Fitting a nanobody to a Sinomonas helicase-associated domain

A tryptophan on one helix of the target, a helicase-associated domain-containing protein from Sinomonas, meets hydrophobic side chains from two loops of our starting nanobody. Around it lie more tryptophans, small helix residues and a pair of arginines.

Target sequence: MDEVMRQRMAREITGLPEPKQPEDQFARILHALADFHERHDRVPEWNAEEASESWLGAWLEAQRAAERSGTLPESRSRMIEEILGAHWA

Starting nanobody: QVQLQESGGGLVQPGGSLTLSCAASGYSEDTVFEGWFRQAPGKENEGVAAIINDDGAITYADSVKGRFTISRDNAKDTVYLRMNSLKPEDTAIYYCASFELSDSGVLSTAYWGQGTQVTVSS

The two are predicted to dock like this:
């Protein structure tokens, strides 16, 4: 992400009086997932040796559990599917 | 800066129960993960239970599902791990952990407590 784009995004966010915690967090974690997948060509593992991979794996497992139980919002399901493919859950 | 302190470990008989606490300070809007890891003698760390900060979603390791419950008291910034039906293989040092995500969405600083010993033995 270049500096101009980062500054523009920061200005847009700071123009709002309160943080958008749920949607902001999902988007930020989804970006981390996409980056991991692009770099490693695999999904992160919950019990990986590196803690940086382990938490992302835990996050993904929580999304899988929600998808299987029918509680994951369809918009979130589609965004993960676009990164990982149709059999991600 | 995040500081974590575990408490509640101890010796318990098989089938017993124990509740661990993790008191936190210094959490920020960048905190994305709060949870528990454990390390048994001679083994690598393994994830036990986690609360994901985007919507409060919870995940458990397969080995503890149905026996352990993680919860959070937001007013006290404290995470709990209720452990029921304890087995000798649950014997380990239990660590509270939290992770922060950078502004760019790339990783993140991990914070760890000092650990609390849980021993399950008859």
């Amino acid at each position: 992400m270049d500096e101009v784009m980062r500054q523009r995004m920061a200005r847009e966010i700071t123009g709002l009086p309160e943080p958008k915690q749920p949607e902001d967090q999902f988007a930020r974690i989804l970006h981390a997932l996409a980056d991991f997948h692009e770099r490693h060509d695999r999904v992160p593992e919950w019990n990986a040796e590196e803690a940086s991979e382990s938490w992302l794996g835990a996050w993904l497992e929580a999304q899988r559990a929600a998808e299987r139980s029918g509680t994951l919002p369809e918009s979130r399901s589609r965004m993960i599917e676009e990164i990982l493919g149709a059999h991600w859950a | 800066q995040v500081q974590l302190q575990e408490s509640g470990g101890g010796l318990v008989q098989p089938g017993g129960s124990l509740t661990l606490s993790c008191a936190a300070s210094g959490y920020s809007e960048d905190t994305v993960f709060e949870g528990w890891f454990r390390q048994a003698p001679g083994k690598e760390n393994e994830g036990v239970a986690a609360i994901i900060n985007d919507d409060g979603a919870i995940t458990y390791a397969d080995s503890v599902k149905g026996r352990f419950t993680i919860s959070r008291d937001n007013a006290k910034d404290t995470v709990y791990l209720r452990m029921n039906s304890l087995k000798p293989e649950d014997t380990a040092i239990y660590y509270c952990a939290s992770f922060e995500l950078s502004d760019s969405g790339v990783l993140s600083t991990a914070y760890w407590g000092q650990g609390t010993q849980v021993t399950v033995s008859s």

Structures and outcomes here are computed rather than measured, with each change judged by how a predictive model rates the interface. Numbering runs sequentially along each chain and follows no antibody scheme. All substitutions are in the nanobody, and each variant is made from and compared with the baseline, the best design so far.

The first variant combines A57→M in CDR2 with L101→E in CDR3, and predicted affinity is lower. A57 only grazes target A62, but L101 lies against target R28, I29 and W55, with a backbone hydrogen bond to R28. The variant has no reliable pose. A charge in that greasy spot is a plausible cause, though the methionine may contribute.

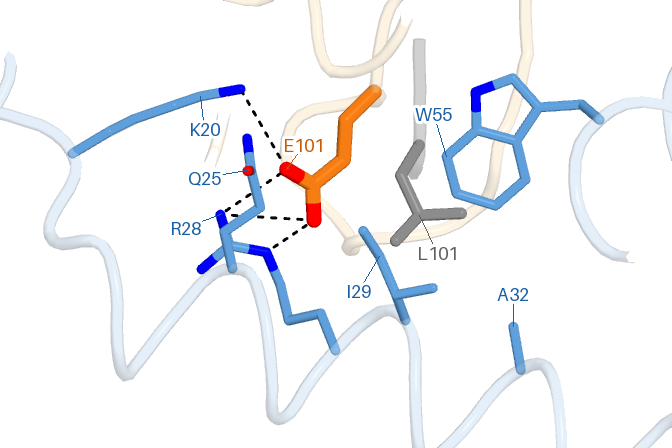
L101→E, with the old side chain gray, the new one orange and target residues, including R28, I29 and W55, blue. Here and below, any dashes link polar atoms that lie close in one sampled model; some don't hold up in repeat predictions, and the text doesn't count them.

I52→L with L101→F scores below the baseline. I52, in CDR2, normally rests on target W59, and the altered nanobody cannot be placed with confidence. Both substitutions stay hydrophobic, suggesting that shape matters in at least one of these spots.

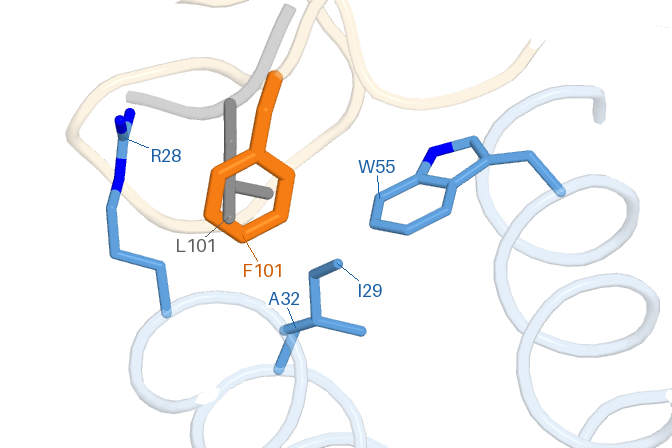
L101→F beside target R28, I29, A32 and W55.

Together, D30→S, T59→I and G105→R leave predicted affinity about the same. Position 30 gives up its salt bridge to target R28, while nanobody D103 gains one, perhaps compensating. Position 59 keeps target W46 and trades A58 for E61, and R105 finds no lasting partner. Nanobody D55 also loses its salt bridge to target R76. The baseline stays.

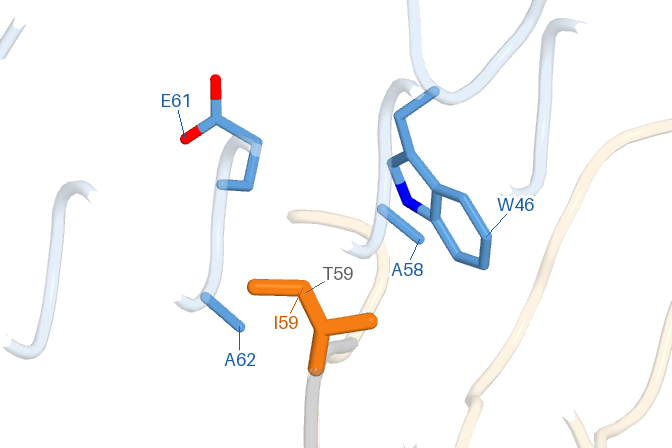
T59→I among target W46, A58, E61 and A62.

V32→Q, in CDR1, is computed to be unfavorable. The valine sits against target I29 and W55, and no dependable pose emerges with glutamine. A longer, polar side chain probably suits this hydrophobic patch poorly.

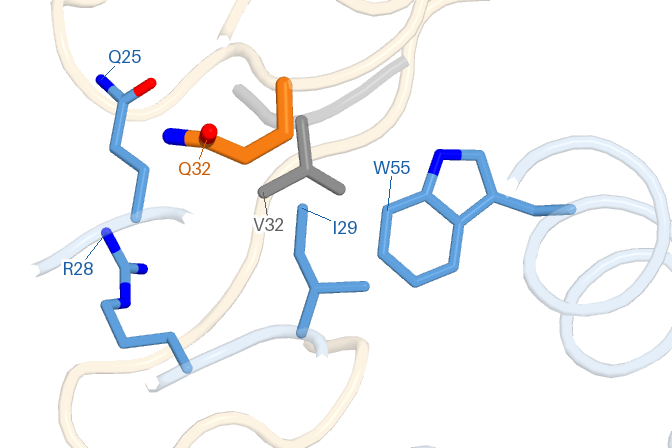
V32→Q near target Q25, R28, I29 and W55.

Combining D30→T, V32→L and S104→N is expected to reduce affinity. This removes the charge paired with target R28, enlarges the side chain against I29 and W55, and alters a residue that skims H31. With the new pose uncertain, the cause cannot be singled out.

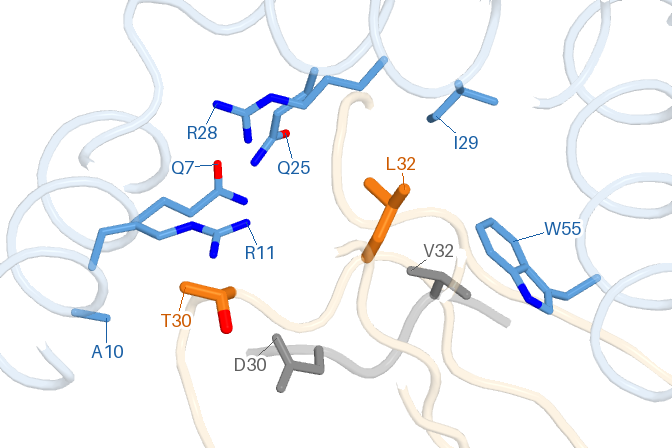
V32→L and D30→T with target residues including Q25, R28, I29 and W55.

With A50→E, I52→T and L101→R, predicted affinity is lower. The substitutions put an acid near target W46, a hydroxyl where isoleucine met W59, and a positive charge near R28. Any could be costly, but there is no trustworthy pose to check.

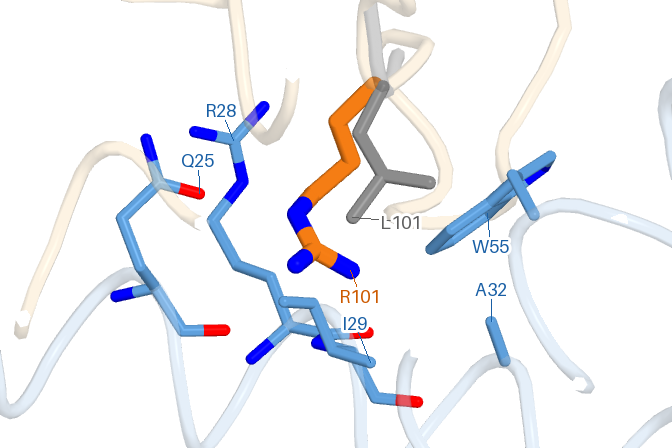
L101→R overlaid on the baseline pose, near target R28, I29 and W55.

The pair D30→E and L101→Y scores below the baseline. Glutamate keeps the charge that pairs with target R28 but reaches farther, while tyrosine brings a bulky ring to leucine's place by I29 and W55. Crowding is one possibility, although the binding geometry is unresolved.

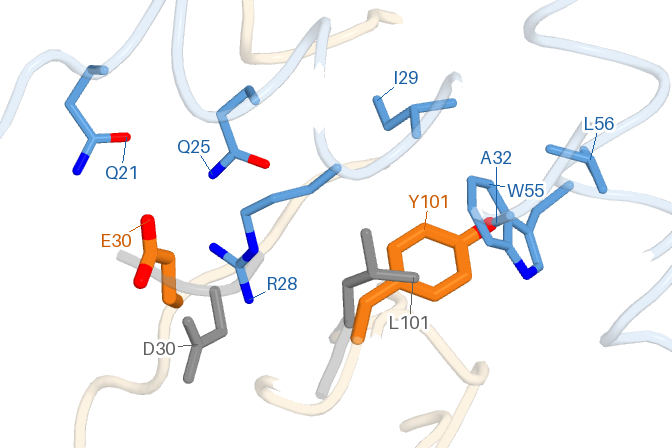
L101→Y and D30→E overlaid on the baseline pose, near target Q25, R28, I29 and W55.

I52→V plus G105→T is computed to be roughly neutral. Valine still reaches target W59, so a smaller branched side chain seems sufficient. T105 settles against target H31, nanobody V32 picks up target Q25, and L101 loses target I29. Neither substitution is carried forward here.

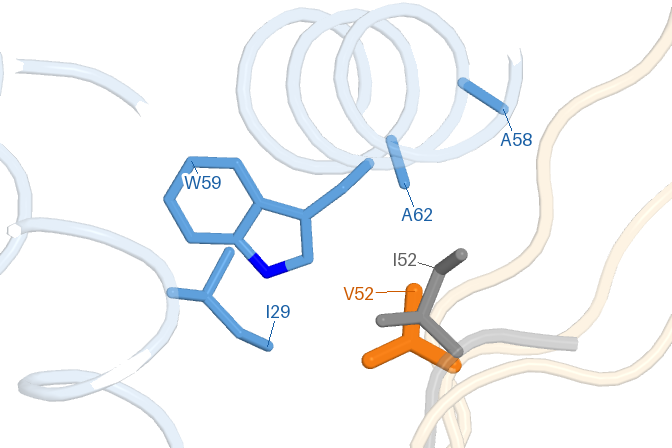
I52→V beside target I29, A58, W59 and A62.

D55→N with G105→K scores about level with the baseline, which is still the starting design. The salt bridge to target R76 disappears, and neither new side chain holds a steady contact. That bridge appears dispensable, perhaps because nanobody D54 also pairs with R76.

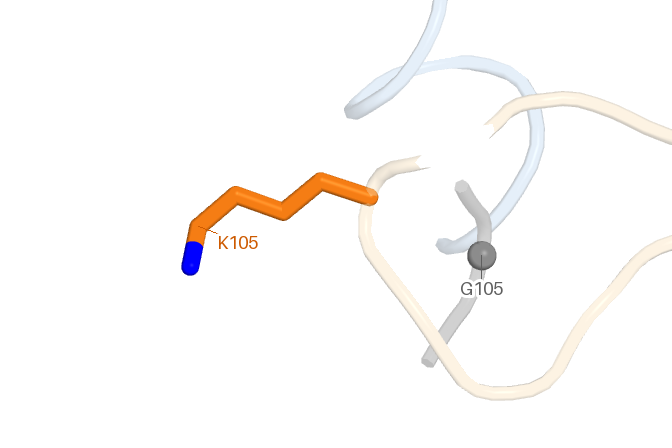
G105→K, with no target residue close enough to draw.

L101→I with A110→D is expected to enhance affinity, and this variant becomes the baseline. Isoleucine keeps the backbone hydrogen bond to target R28 and the packing against R28 and I29, but leaves W55. D110 brushes target A51, where alanine had no steady partner. Nanobody V32 gains target Q25, while F99 loses target A51 and S102 loses its backbone bond to R28. These contacts do not clearly explain the gain, and neither substitution can take sole credit.

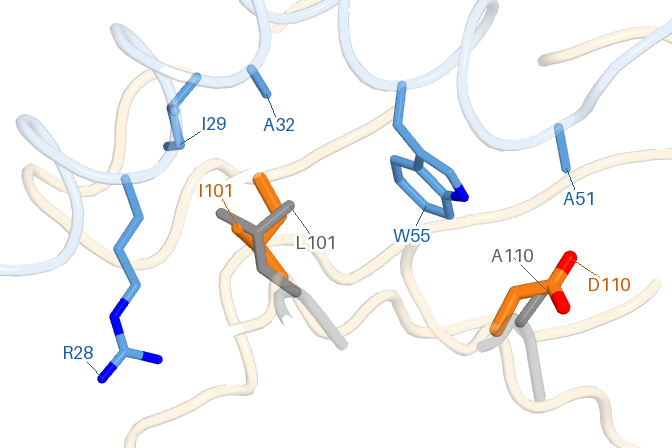
L101→I and A110→D with target R28, I29, A32, A51 and W55.

On its own, D30→N leaves predicted affinity essentially unchanged and is not kept. A hydrogen bond to target R28 replaces the salt bridge, so a neutral polar partner seems adequate.

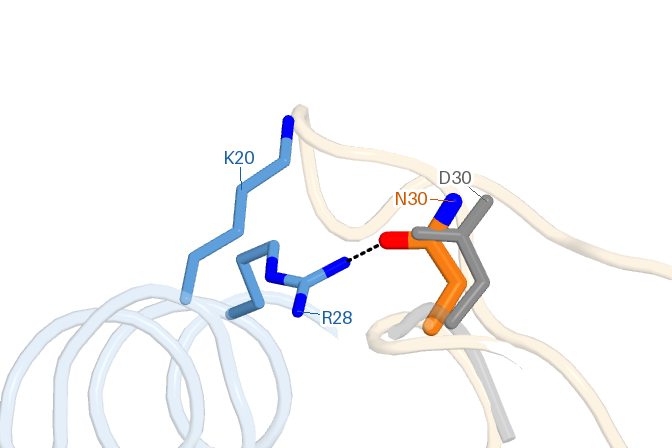
D30→N near target K20 and R28.

The trio G35→H, D103→Q and D110→M is computed to be unfavorable. Nanobody H35 now presses on target W55, and M110 on A51. Position 103 exchanges the baseline's salt bridge with target R28 for packing there and a backbone bond to H31. Other contacts form too, but in CDR1, E29 loses target Q25, V32 loses I29 and F33 loses W59. The added bulk may shift that loop out of place.

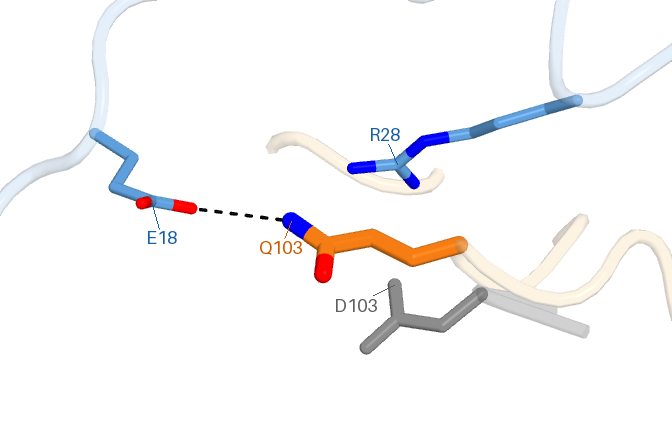
D103→Q near target E18 and R28.

With F99→Y in CDR3, predicted affinity is much higher, and the substitution joins the baseline. Both rings lie against target S52 and W55, so the contacts alone do not account for the jump. The only chemical difference is a hydroxyl, which may suit the partly polar surroundings of a serine and an indole, though no new hydrogen bond is identified.

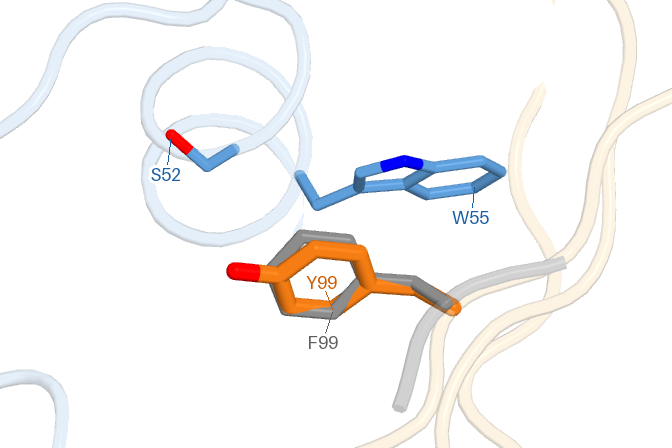
F99→Y beside target S52 and W55.

A variant carrying F33→L, I52→V and D103→S scores above the baseline and replaces it. L33 keeps target W55 and W59 while letting go of I29, V52 stays on W59, and position 103 only skims R28 before and after. In CDR2, A57 and T59 gain target A62, and D55 pairs with R76. Meanwhile nanobody F37, A50 and D54 lose contacts with target S54, W55 and Q25, respectively, the last a backbone bond. Smaller side chains may let CDR2 settle closer to the helix, but their separate effects are unknown.

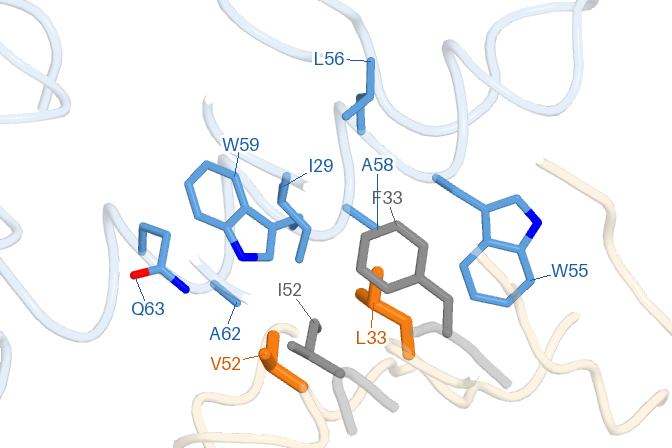
F33→L and I52→V with target residues including I29, W55, W59 and A62.

T59→F together with A97→I is expected to reduce affinity sharply. Both positions keep their target partners: W46, A58, E61 and A62 for 59, and W55 for 97. However, nanobody D110 loses the hydrogen bond and packing it has by now made with W55, and framework G47 loses its backbone bond to target N47. The larger side chains may wedge the surfaces apart, even though nanobody A61 gains target W46.

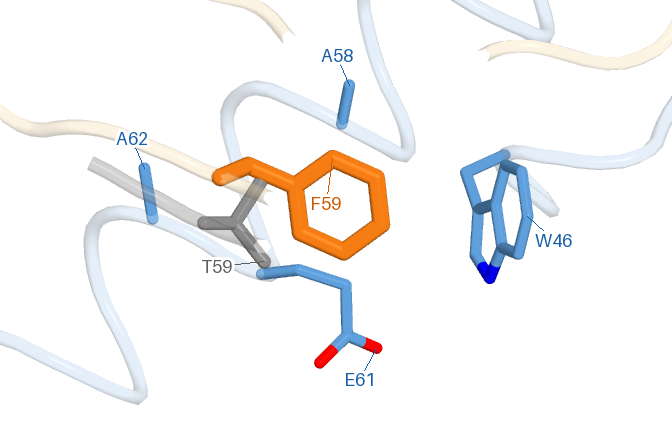
T59→F among target W46, A58, E61 and A62.

T31→I, V32→A and I58→T together score about the same as the baseline, which stands. Position 31 bonds to target Q25 through the backbone, which may explain its tolerance. A32 retains target I29 but not Q25, and position 58 remains at the fringe of A62 and A65. Nanobody L33 gains target A58, while Y99 loses S52.

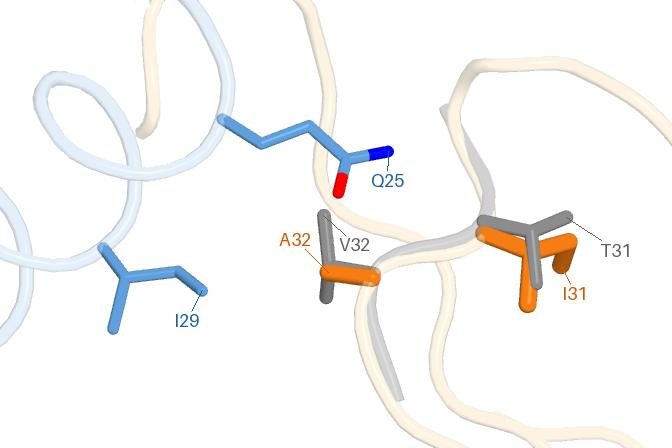
V32→A and T31→I beside target Q25 and I29.

The best design overall carries F33→L, I52→V, F99→Y, L101→I, D103→S and A110→D. Its predicted affinity is far higher than the starting nanobody's, and its interface is modelled with confidence.

Final nanobody: QVQLQESGGGLVQPGGSLTLSCAASGYSEDTVLEGWFRQAPGKENEGVAAIVNDDGAITYADSVKGRFTISRDNAKDTVYLRMNSLKPEDTAIYYCASYEISSSGVLSTDYWGQGTQVTVSS

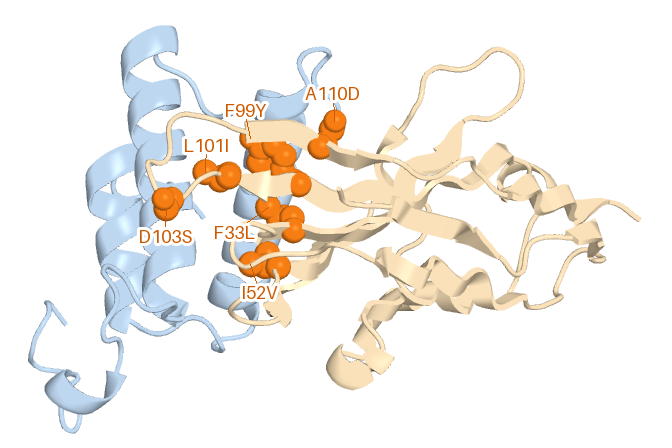
The whole final complex, with the target pale blue, the nanobody pale orange and side chains that differ from the start as orange spheres.

The predictions favor a binder that surrounds target W55 without crowding it, using L33, F37, A97, Y99 and a hydrogen-bonding D110. Tyrosine over phenylalanine at 99 is the clearest single preference. Modest aliphatic side chains suit the neighboring surface, with V32 and I101 on target I29, and L33 and V52 on W59, while compact T59 sits by target W46 and A62. Backbone hydrogen bonds hold target Q25, R28 and N47, and acids meet R28 and R76, although the charges at nanobody 30 and 55 appear optional.

The predictions disfavor glutamine at 32. They also argue against charged or aromatic residues at 101 and against enlarging 59 and 97 together, with the caution that those lessons come from variants carrying several substitutions.